The target, a tail fiber assembly protein: MKLINLQRYILMNYFLGDGIQYFIDATGKDWYKSLPKFTKKYSLAIENDTGVIRSISEDASRLYPGGLTVVDVDSIPAGCDIFGGWVFDGEKVIPREYTLAEQQRQSDEKKKTLLAEAEATISTLERAVRLGMATGEEIRRLEAWERYSVLVSRVKQSDDWPQKPE

The starting minibinder, 77 residues long: SLLEEYRRMFRAAMEENRERFESIESPEFRLLLLMDMNGKVVEEFQGRYLDLMTWEEMREVQEVMYREFDRAKAALQ

Backbone model:
């Protein structure tokens, strides 16, 4: 089953009542009326143009369909996820091919995220040390997280990511 | 946490719609109403937090979204 580019629309007859968000696909199929036709094991919400997988569920009713294409498939590869590394090619789920520029943006975004997490942890531990409330273990954690933060900041495109403390 | 925030938003929406669910006898129509409510909660949550989430947080939130939905679906049958 496939519903292409599901968009909100206004009905002449609200079969579930007014105030409900109704969605129609590019071929004129209603989302709610189409649910019984999703009989394959996995239902996928995918980006319209790229096929990048944003949601996977064994129950199509769990999916939010707005602005997406929804398809079902009998199987997905081991390790398939929703982090943007997997696409539906029109027949099956395959790994996504990234350009070098896309790979660099992903690396930069991961670096930004890891540094933000490290900063939050460091700030709490620094406060405990400054107030004389830190345990010996908290002092050791602070040093480990500070080292980690420095290593993350220095990661280059081909480098492995340092392991989080503890 | 974002997980706790989602749970609060979802459960508040369930309570807000309690009389609507109680007025519908058909389990099929209860499911469709639940799907509409769930879509509105997800849309609101993502509008607030999607750009603030890491990849791991998005995975964790989706698991909570499915757990809350499944619990509500079971309770409405």
């Amino acid at each position: 089953m496939k519903l292409i580019n599901l968009q909100r629309y206004i009905l002449m007859n609200y079969f579930l009542g007014d105030g409900i968000q109704y969605f129609i696909d590019a071929t004129g199929k209603d989302w709610y009326k189409s649910l019984p036709k999703f009989t394959k094991k996995y239902s996928l919400a995918i980006e319209n143009d790229t096929g990048v997988i944003r949601s996977i569920s064994e129950d199509a009713s769990r999916l939010y369909p707005g602005g997406l294409t929804v398809v079902d498939v009998d199987s997905i590869p081991a390790g398939c996820d929703i982090f943007g590394g997997w696409v539906f090619d029109g027949e099956k789920v395959i790994p996504r091919e990234y350009t070098l520029a896309e790979q660099q943006r992903q690396s930069d975004e991961k670096k930004k995220t890891l540094l933000a997490e490290a900063e939050a942890t460091i700030s709490t531990l620094e406060r405990a040390v400054r107030l004389g409330m830190a345990t010996g273990e908290e002092i050791r954690r602070l040093e480990a997280w500070e080292r980690y933060s420095v290593l993350v900041s220095r990661v280059k495109q081909s480098d492995d990511w340092p392991q989080k403390p503890e | 946490s974002l997980l706790e925030e989602y749970r609060r938003m979802f459960r508040a929406a369930m309570e807000e719609n309690r009389e609507r669910f109680e007025s519908i006898e058909s389990p099929e129509f209860r499911l469709l109403l639940l799907m509409d409510m769930n879509g509105k909660v997800v849309e609101e949550f993502q509008g607030r937090y999607l750009d603030l989430m890491t990849w791991e947080e998005m995975r964790e939130v989706q698991e909570v979204m499915y757990r809350e939905f499944d619990r509500a679906k079971a309770a409405l049958q």

Two binder helices meet the site. Helix 2 lies against a largely hydrophobic patch formed by target Leu16, Ile20, Trp31, Tyr32 and Leu35, and hydrogen-bonds to the target loop backbone at Gly19 and Gln21. Helix 3 runs from target Ile82 and Phe83, past the strand carrying Ile56 and Ser57, to the charged target residues Asp59 and Arg62.

All structures and outcomes here are computed predictions, untested by experiment. Each design is compared with its parent, the best design so far.

Problem: What happens when D36Y and G39F put two aromatic rings on helix 2?

Solution: The pair is predicted to be deleterious. In the parent, binder Asp36 touches target Ile20 and hydrogen-bonds to the backbone of target Gln21, while binder Gly39 grazes target Tyr64. The new design cannot be placed reliably on the target. Crowding is plausible, but neither edit can be blamed alone.

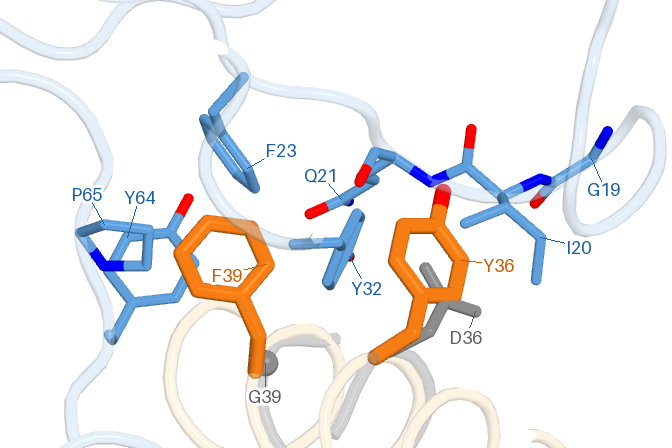
D36Y and G39F laid onto the parent's pose near target Ile20, Gln21, Tyr32 and Tyr64, with old side chains gray, new ones orange and target residues blue. These views use one predicted model apiece and draw its polar contacts as dashes; the text follows the consensus of the predictions, so the two can differ.

Problem: How does M35V, a shorter, branched side chain on helix 2, fare?

Solution: It is predicted to improve binding greatly, and this design becomes the parent. Binder Met35 rests against target Trp31, Tyr32, Leu35 and Ser61, and valine keeps all but Trp31. Next door, binder Asp36 gains packing and a hydrogen bond with target Tyr32. The compact side chain may let the helix settle more snugly.

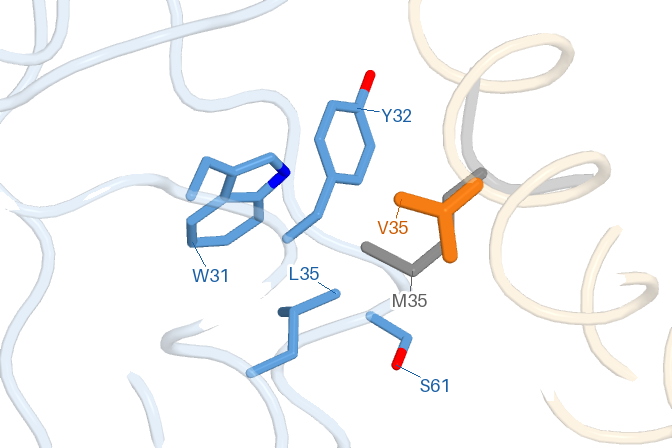
M35V beside target Trp31, Tyr32, Leu35 and Ser61.

Problem: What does N38P do in the middle of helix 2?

Solution: It is expected to hurt badly. Binder Asn38 only brushes target Ser61 and Arg62, yet with proline no dependable pose emerges. Proline lacks the backbone NH that a helix uses for hydrogen bonding, so it probably distorts the helix carrying the neighbouring contacts.

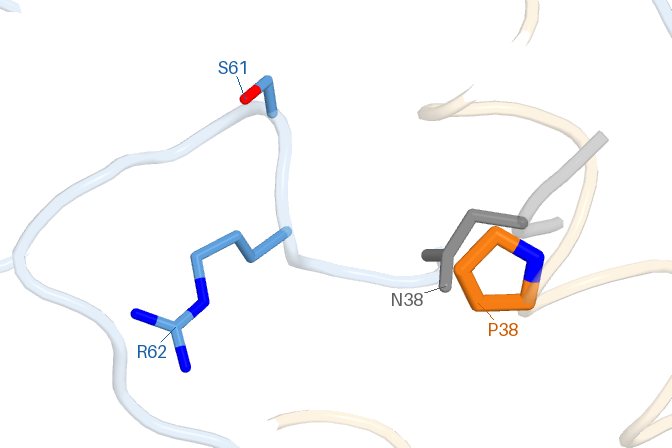
N38P near target Ser61 and Arg62.

Problem: K40L and Q46V make two polar positions on helix 2 hydrophobic. What follows?

Solution: Together they are predicted to impair binding severely. Binder Lys40 hydrogen-bonds to the backbone of target Gly19 and lies against target Gln21, while binder Gln46 hardly reaches target Tyr64. The edited binder's placement is uncertain. Leucine cannot supply lysine's side-chain hydrogen bond, a possible cause, although Q46V may contribute.

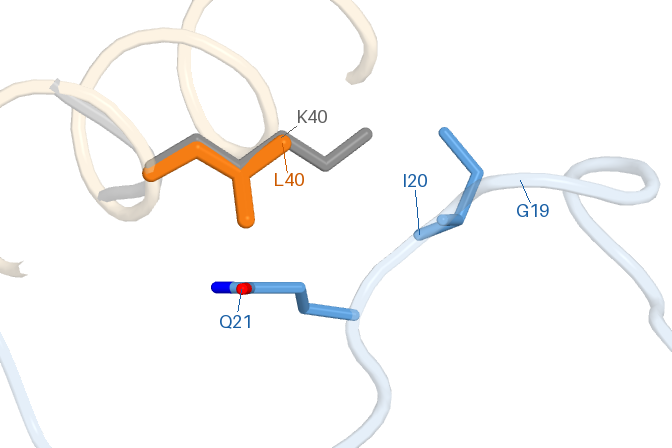
K40L overlaid on the parent's pose, with target Gly19, Ile20 and Gln21.

Problem: What is the effect of F29Y with D36S, both on helix 2?

Solution: The pair is predicted to be strongly deleterious. Binder Phe29 has a marginal contact with target Leu16, and Tyr29 finds no lasting partner. Binder Ser36 keeps aspartate's contacts with target Ile20 and Tyr32 but loses the hydrogen bond to the target Gln21 backbone. That loss may matter even though binder Glu43 gains a bond to the same residue, but the two edits cannot be separated.

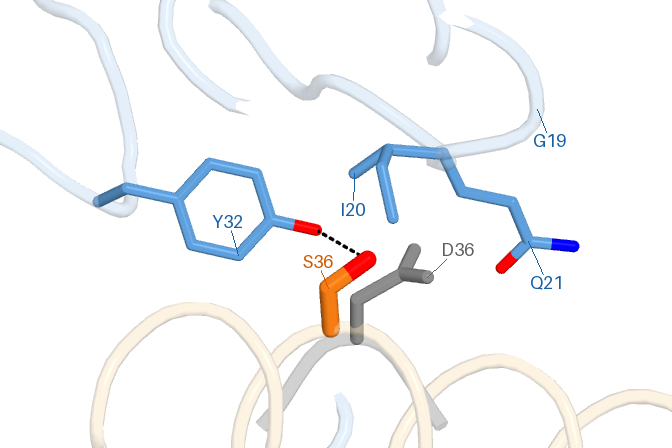
D36S among target Gly19, Ile20, Gln21 and Tyr32.

Problem: What if E43K reverses a charge on helix 2?

Solution: This is expected to hurt greatly. In the parent, binder Glu43 leans on target Tyr64 and hydrogen-bonds to it, whereas lysine leaves the pose unresolved. Target Arg8, which pairs with this glutamate in the starting design, is nearby, so the spot probably suits an acidic hydrogen-bond acceptor.

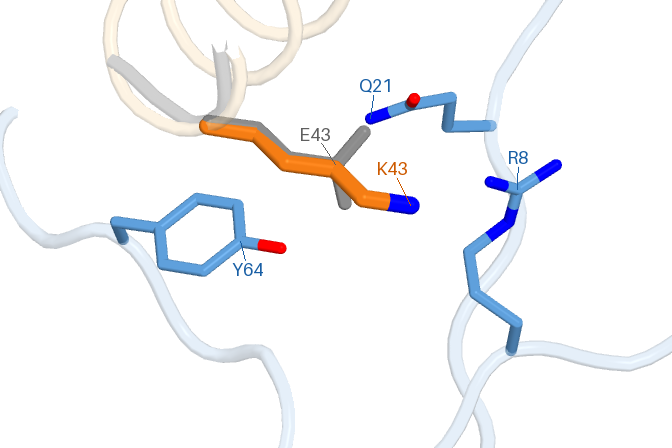
E43K laid onto the parent's pose near target Arg8, Gln21 and Tyr64.

Problem: K40R keeps a positive charge on helix 2. How does it compare?

Solution: It is predicted to impair binding markedly. Like lysine, binder Arg40 bonds to the backbone of target Gly19 and touches target Gln21, and binder Glu43 adds a hydrogen bond to that glutamine. These contacts do not explain the decline.

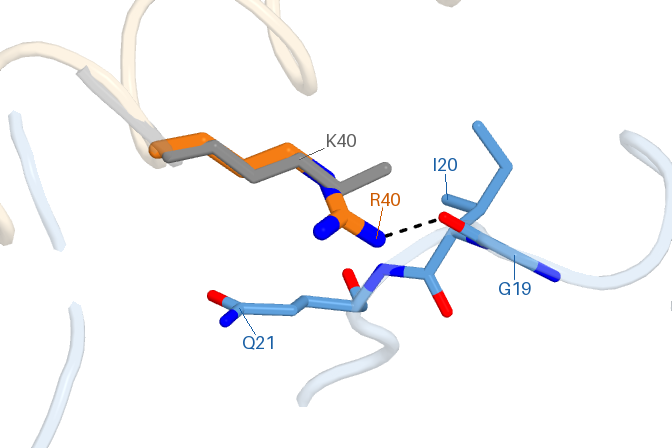
K40R against target Gly19, Ile20 and Gln21.

Problem: What comes of adding a hydroxyl on helix 3 with F69Y?

Solution: The edit is predicted to be beneficial and is carried forward. Binder Tyr69 preserves phenylalanine's packing against target Ser61 and Arg62 and adds a hydrogen bond to that serine. Satisfying a polar neighbour while keeping the ring likely explains the gain, although binder Asp36 loses its packing against target Tyr32.

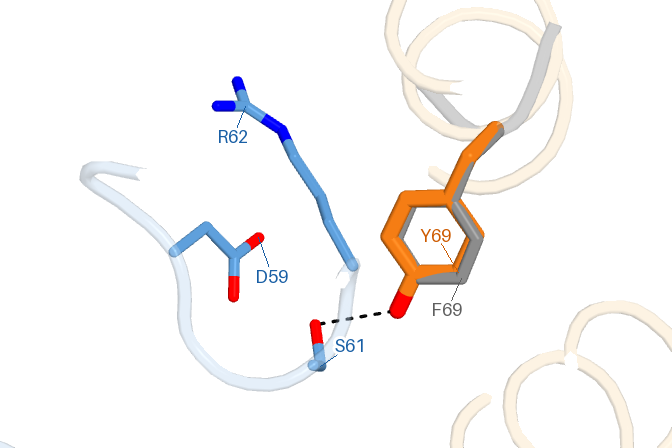
F69Y with target Asp59, Ser61 and Arg62.

Problem: D70L removes a negative charge from helix 3. What is the result?

Solution: It is predicted to be highly deleterious. Binder Asp70 sits near the like charge of target Asp59, but also forms a salt bridge with target Arg62. With leucine, no trustworthy pose is found. The bridge seems to be worth more than relief from the repulsion.

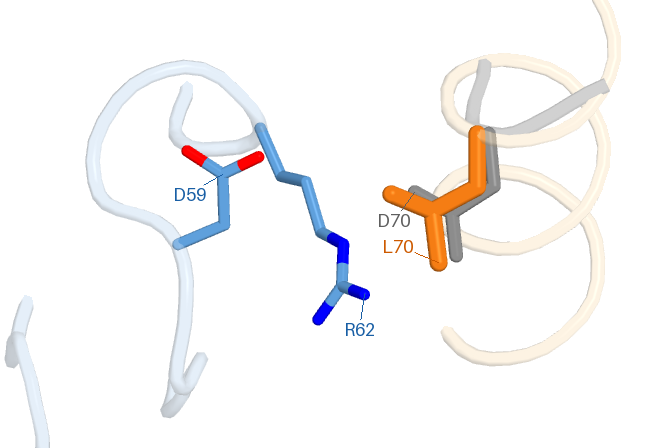
D70L overlaid on the parent's pose beside target Asp59 and Arg62.

Problem: How do the adjacent helix 3 edits M58Y and R59Q fare?

Solution: They are expected to help greatly, and both enter the parent. Binder Tyr58, like methionine, only skims target Ile82. Binder Arg59 rests on target Phe83, whereas Gln59 reaches both Ile82 and Phe83. Binder Gln62 meanwhile trades packing against target Ile82 for a hydrogen bond to target Ser55. A better fit along this loop and strand is plausible, but the credit belongs to the pair.

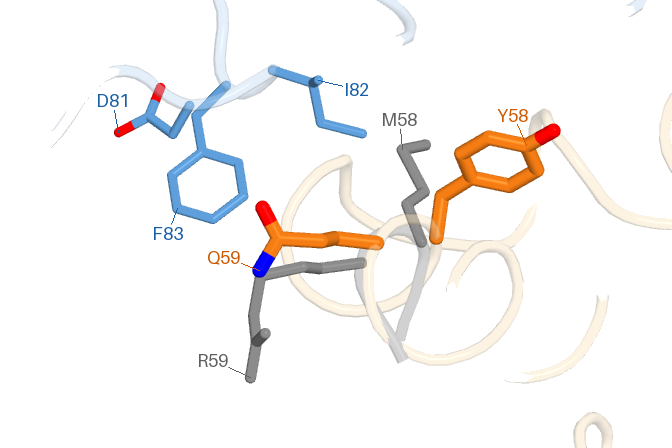
M58Y and R59Q near target Asp81, Ile82 and Phe83.

Problem: What does Q59T do at the same spot?

Solution: It is predicted to impair binding. Binder Thr59 still meets target Ile82 and Phe83. Binder Trp55 gains contacts with target Ile82 and Gly84, and binder Tyr58 bonds to the backbone of target Arg54. The contacts leave the result unexplained, though threonine is generally less comfortable in a helix than glutamine.

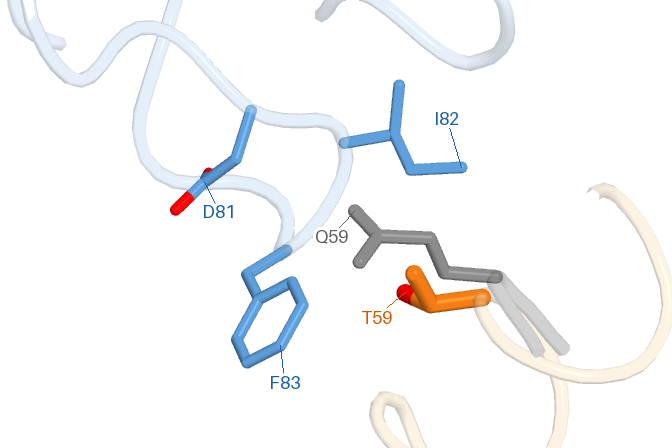
Q59T beside target Asp81, Ile82 and Phe83.

Problem: What happens when W55S and Y66V put smaller side chains on helix 3?

Solution: The pair is expected to hurt substantially. Binder Trp55 covers target Arg54 and Phe83, and serine keeps only Phe83. Binder Tyr66 touches target Ile56, Ser57 and Arg62 and bonds to the Ile56 backbone, while valine keeps only Arg62. The binder shifts, making some new contacts but losing packing and a hydrogen bond at target Tyr64. One or both rings probably anchor the pose.

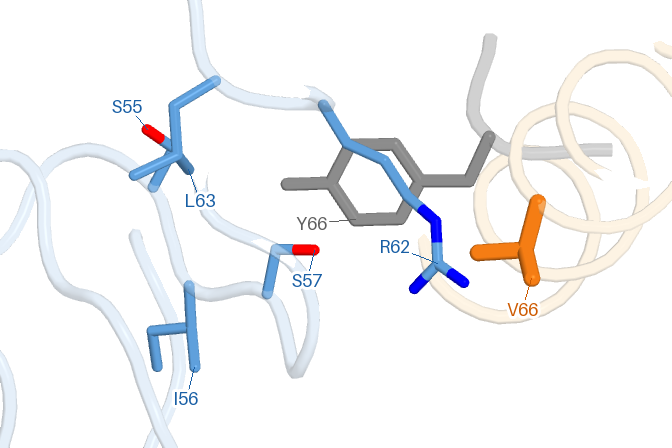
Y66V facing target Ile56, Ser57 and Arg62.

Problem: How does the uncharged replacement E43V perform on helix 2?

Solution: It is predicted to be strongly deleterious. Valine cannot reproduce the hydrogen bond from binder Glu43 to target Tyr64, and the design has no reliable placement. Since lysine also fares poorly, losing glutamate itself appears to matter, beyond any repulsion from a positive charge.

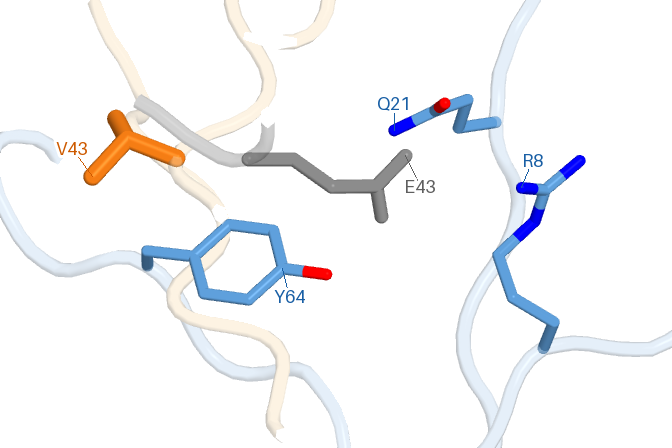
E43V laid onto the parent's pose, with target Arg8, Gln21 and Tyr64.

Problem: What about Q46W on helix 2 with Q59M on helix 3?

Solution: The combination is expected to hurt. Binder Trp46 settles against target Tyr64, which glutamine scarcely reaches, and binder Met59 retains target Ile82 and Phe83. Binder Tyr58 gains contacts with target Arg54 and Ile82, while binder Glu56 loses target Phe83. The contacts offer no clear cause, but added hydrophobic packing is evidently no guarantee of improvement.

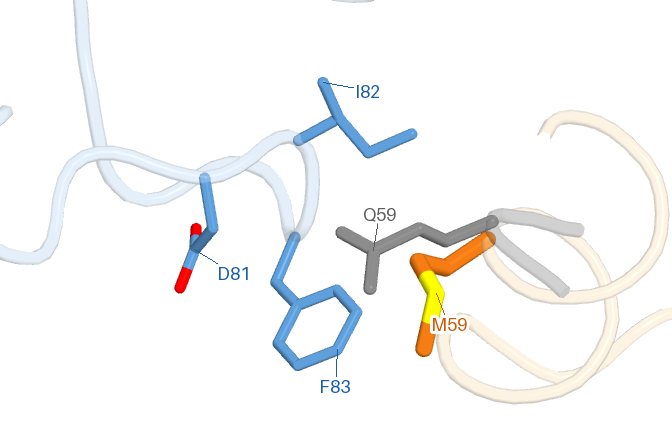
Q59M against target Asp81, Ile82 and Phe83.

Problem: D70E lengthens an acidic side chain on helix 3 by one carbon. What changes?

Solution: It is predicted to impair binding sharply. Binder Glu70 keeps the salt bridge to target Arg62, adds packing against it, and remains near target Asp59. No lost contact accounts for this. Perhaps the shorter aspartate positions its charge better between the two.

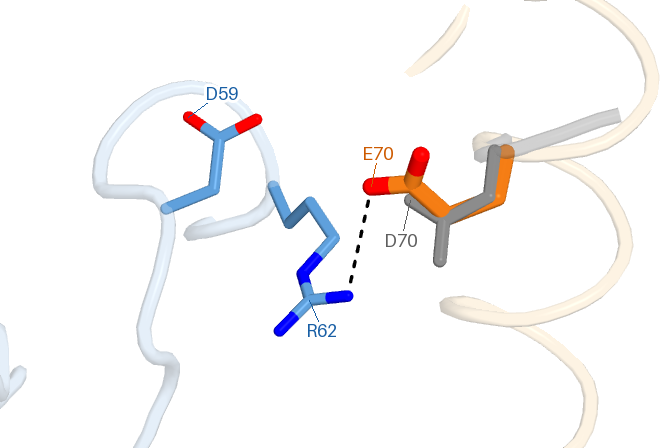
D70E with target Asp59 and Arg62.

Problem: What follows from D36S on helix 2 with W55P on helix 3?

Solution: This pair is predicted to be very deleterious. Binder Ser36 again loses the backbone hydrogen bond to target Gln21, and binder Pro55 keeps target Phe83 but gives up target Arg54. Either loss could be responsible. New contacts elsewhere, including a bond from binder Arg20 to the target Asp18 backbone, apparently do not compensate.

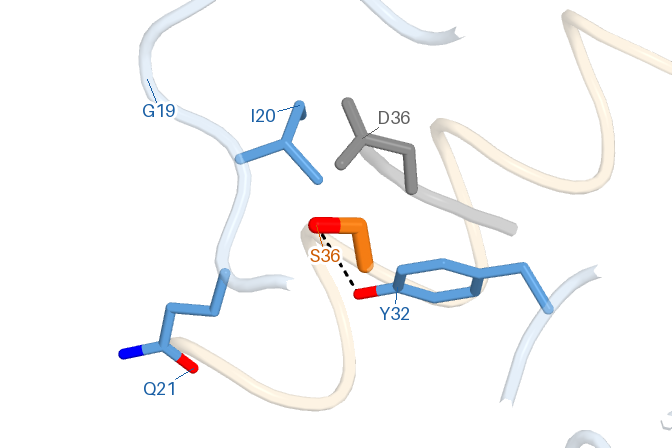
D36S near target Gly19, Ile20, Gln21 and Tyr32.

Problem: D36N and Y69Q place an amide on each contacting helix. How do they fare?

Solution: They are expected to hurt considerably. Binder Asn36 retains aspartate's hydrogen bonds to target Gln21 and Tyr32. Binder Gln69 bonds to target Arg62 but loses tyrosine's packing and its bond to target Ser61. Contacts with target Leu35 and Ile56 also thin out. Losing the ring is a plausible cause, but so is losing the charge of binder Asp36.

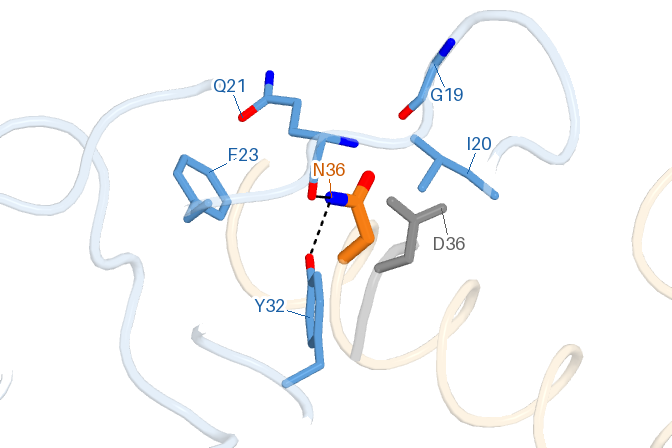
D36N among target Ile20, Gln21, Phe23 and Tyr32.

Problem: What results from E43I on helix 2 with Y66Q on helix 3?

Solution: They are predicted to impair binding severely, and no convincing pose remains. Isoleucine cannot make binder Glu43's hydrogen bond to target Tyr64, and glutamine lacks the ring that binder Tyr66 lays against target Ile56, Ser57 and Arg62. The other replacements of Glu43 suggest that E43I could suffice, leaving the share of Y66Q unknown.

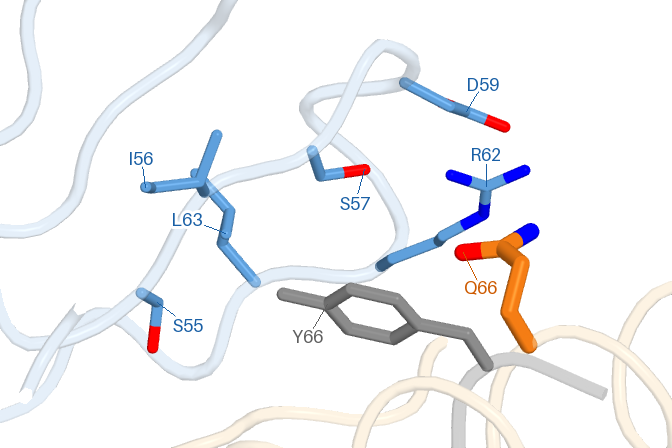
Y66Q overlaid on the parent's pose near target Ile56, Ser57 and Arg62.

The best design overall carries M35V, M58Y, R59Q and F69Y, which together are predicted to improve binding greatly over the start: SLLEEYRRMFRAAMEENRERFESIESPEFRLLLLVDMNGKVVEEFQGRYLDLMTWEEYQEVQEVMYREYDRAKAALQ

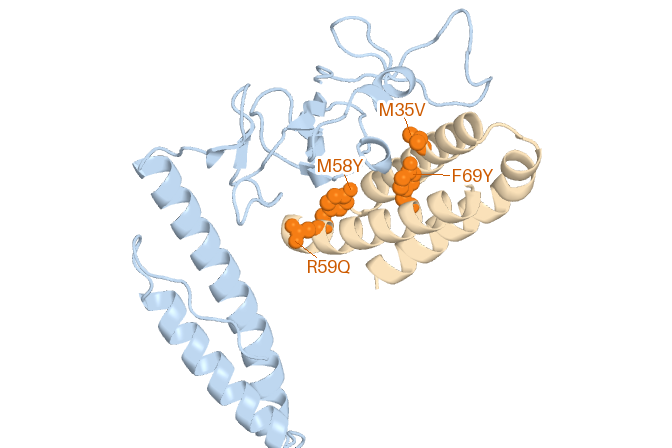
The whole final complex, with the target pale blue, the binder pale orange and side chains that differ from the start as orange spheres.

What, then, does this target want? On binder helix 2, the predictions favor hydrophobic Phe29, Leu32 and a compact Val35 against the patch of target Leu16, Tyr32 and Leu35. Beside these they favor specific polar groups: binder Asp36 for target Tyr32 and the Gln21 backbone, binder Lys40 for the target Gly19 backbone, and binder Glu43 for target Tyr64.

On helix 3, they favor binder Trp55 over target Arg54 and Phe83, and the binder pair Tyr58 and Gln59 near target Ile82, with binder Gln62 bonding to target Ser55. Binder Tyr66 and Tyr69 combine ring packing with hydrogen bonds to target Ile56 and Ser61, respectively. Binder Asp70 and Lys73 complement the charges of target Arg62 and Asp59. The case for binder Phe29, Asp36, Trp55 and Tyr66 rests on paired edits, and that for Leu32, Gln62 and Lys73 on modelled contacts alone.

The predictions disfavor proline within helix 2, paired bulky rings at binder positions 36 and 39, and hydrophobic replacements for Glu43 or Asp70. Even K40R and D70E are expected to hurt badly, so at those positions the side chain's size and shape appear to matter along with its charge.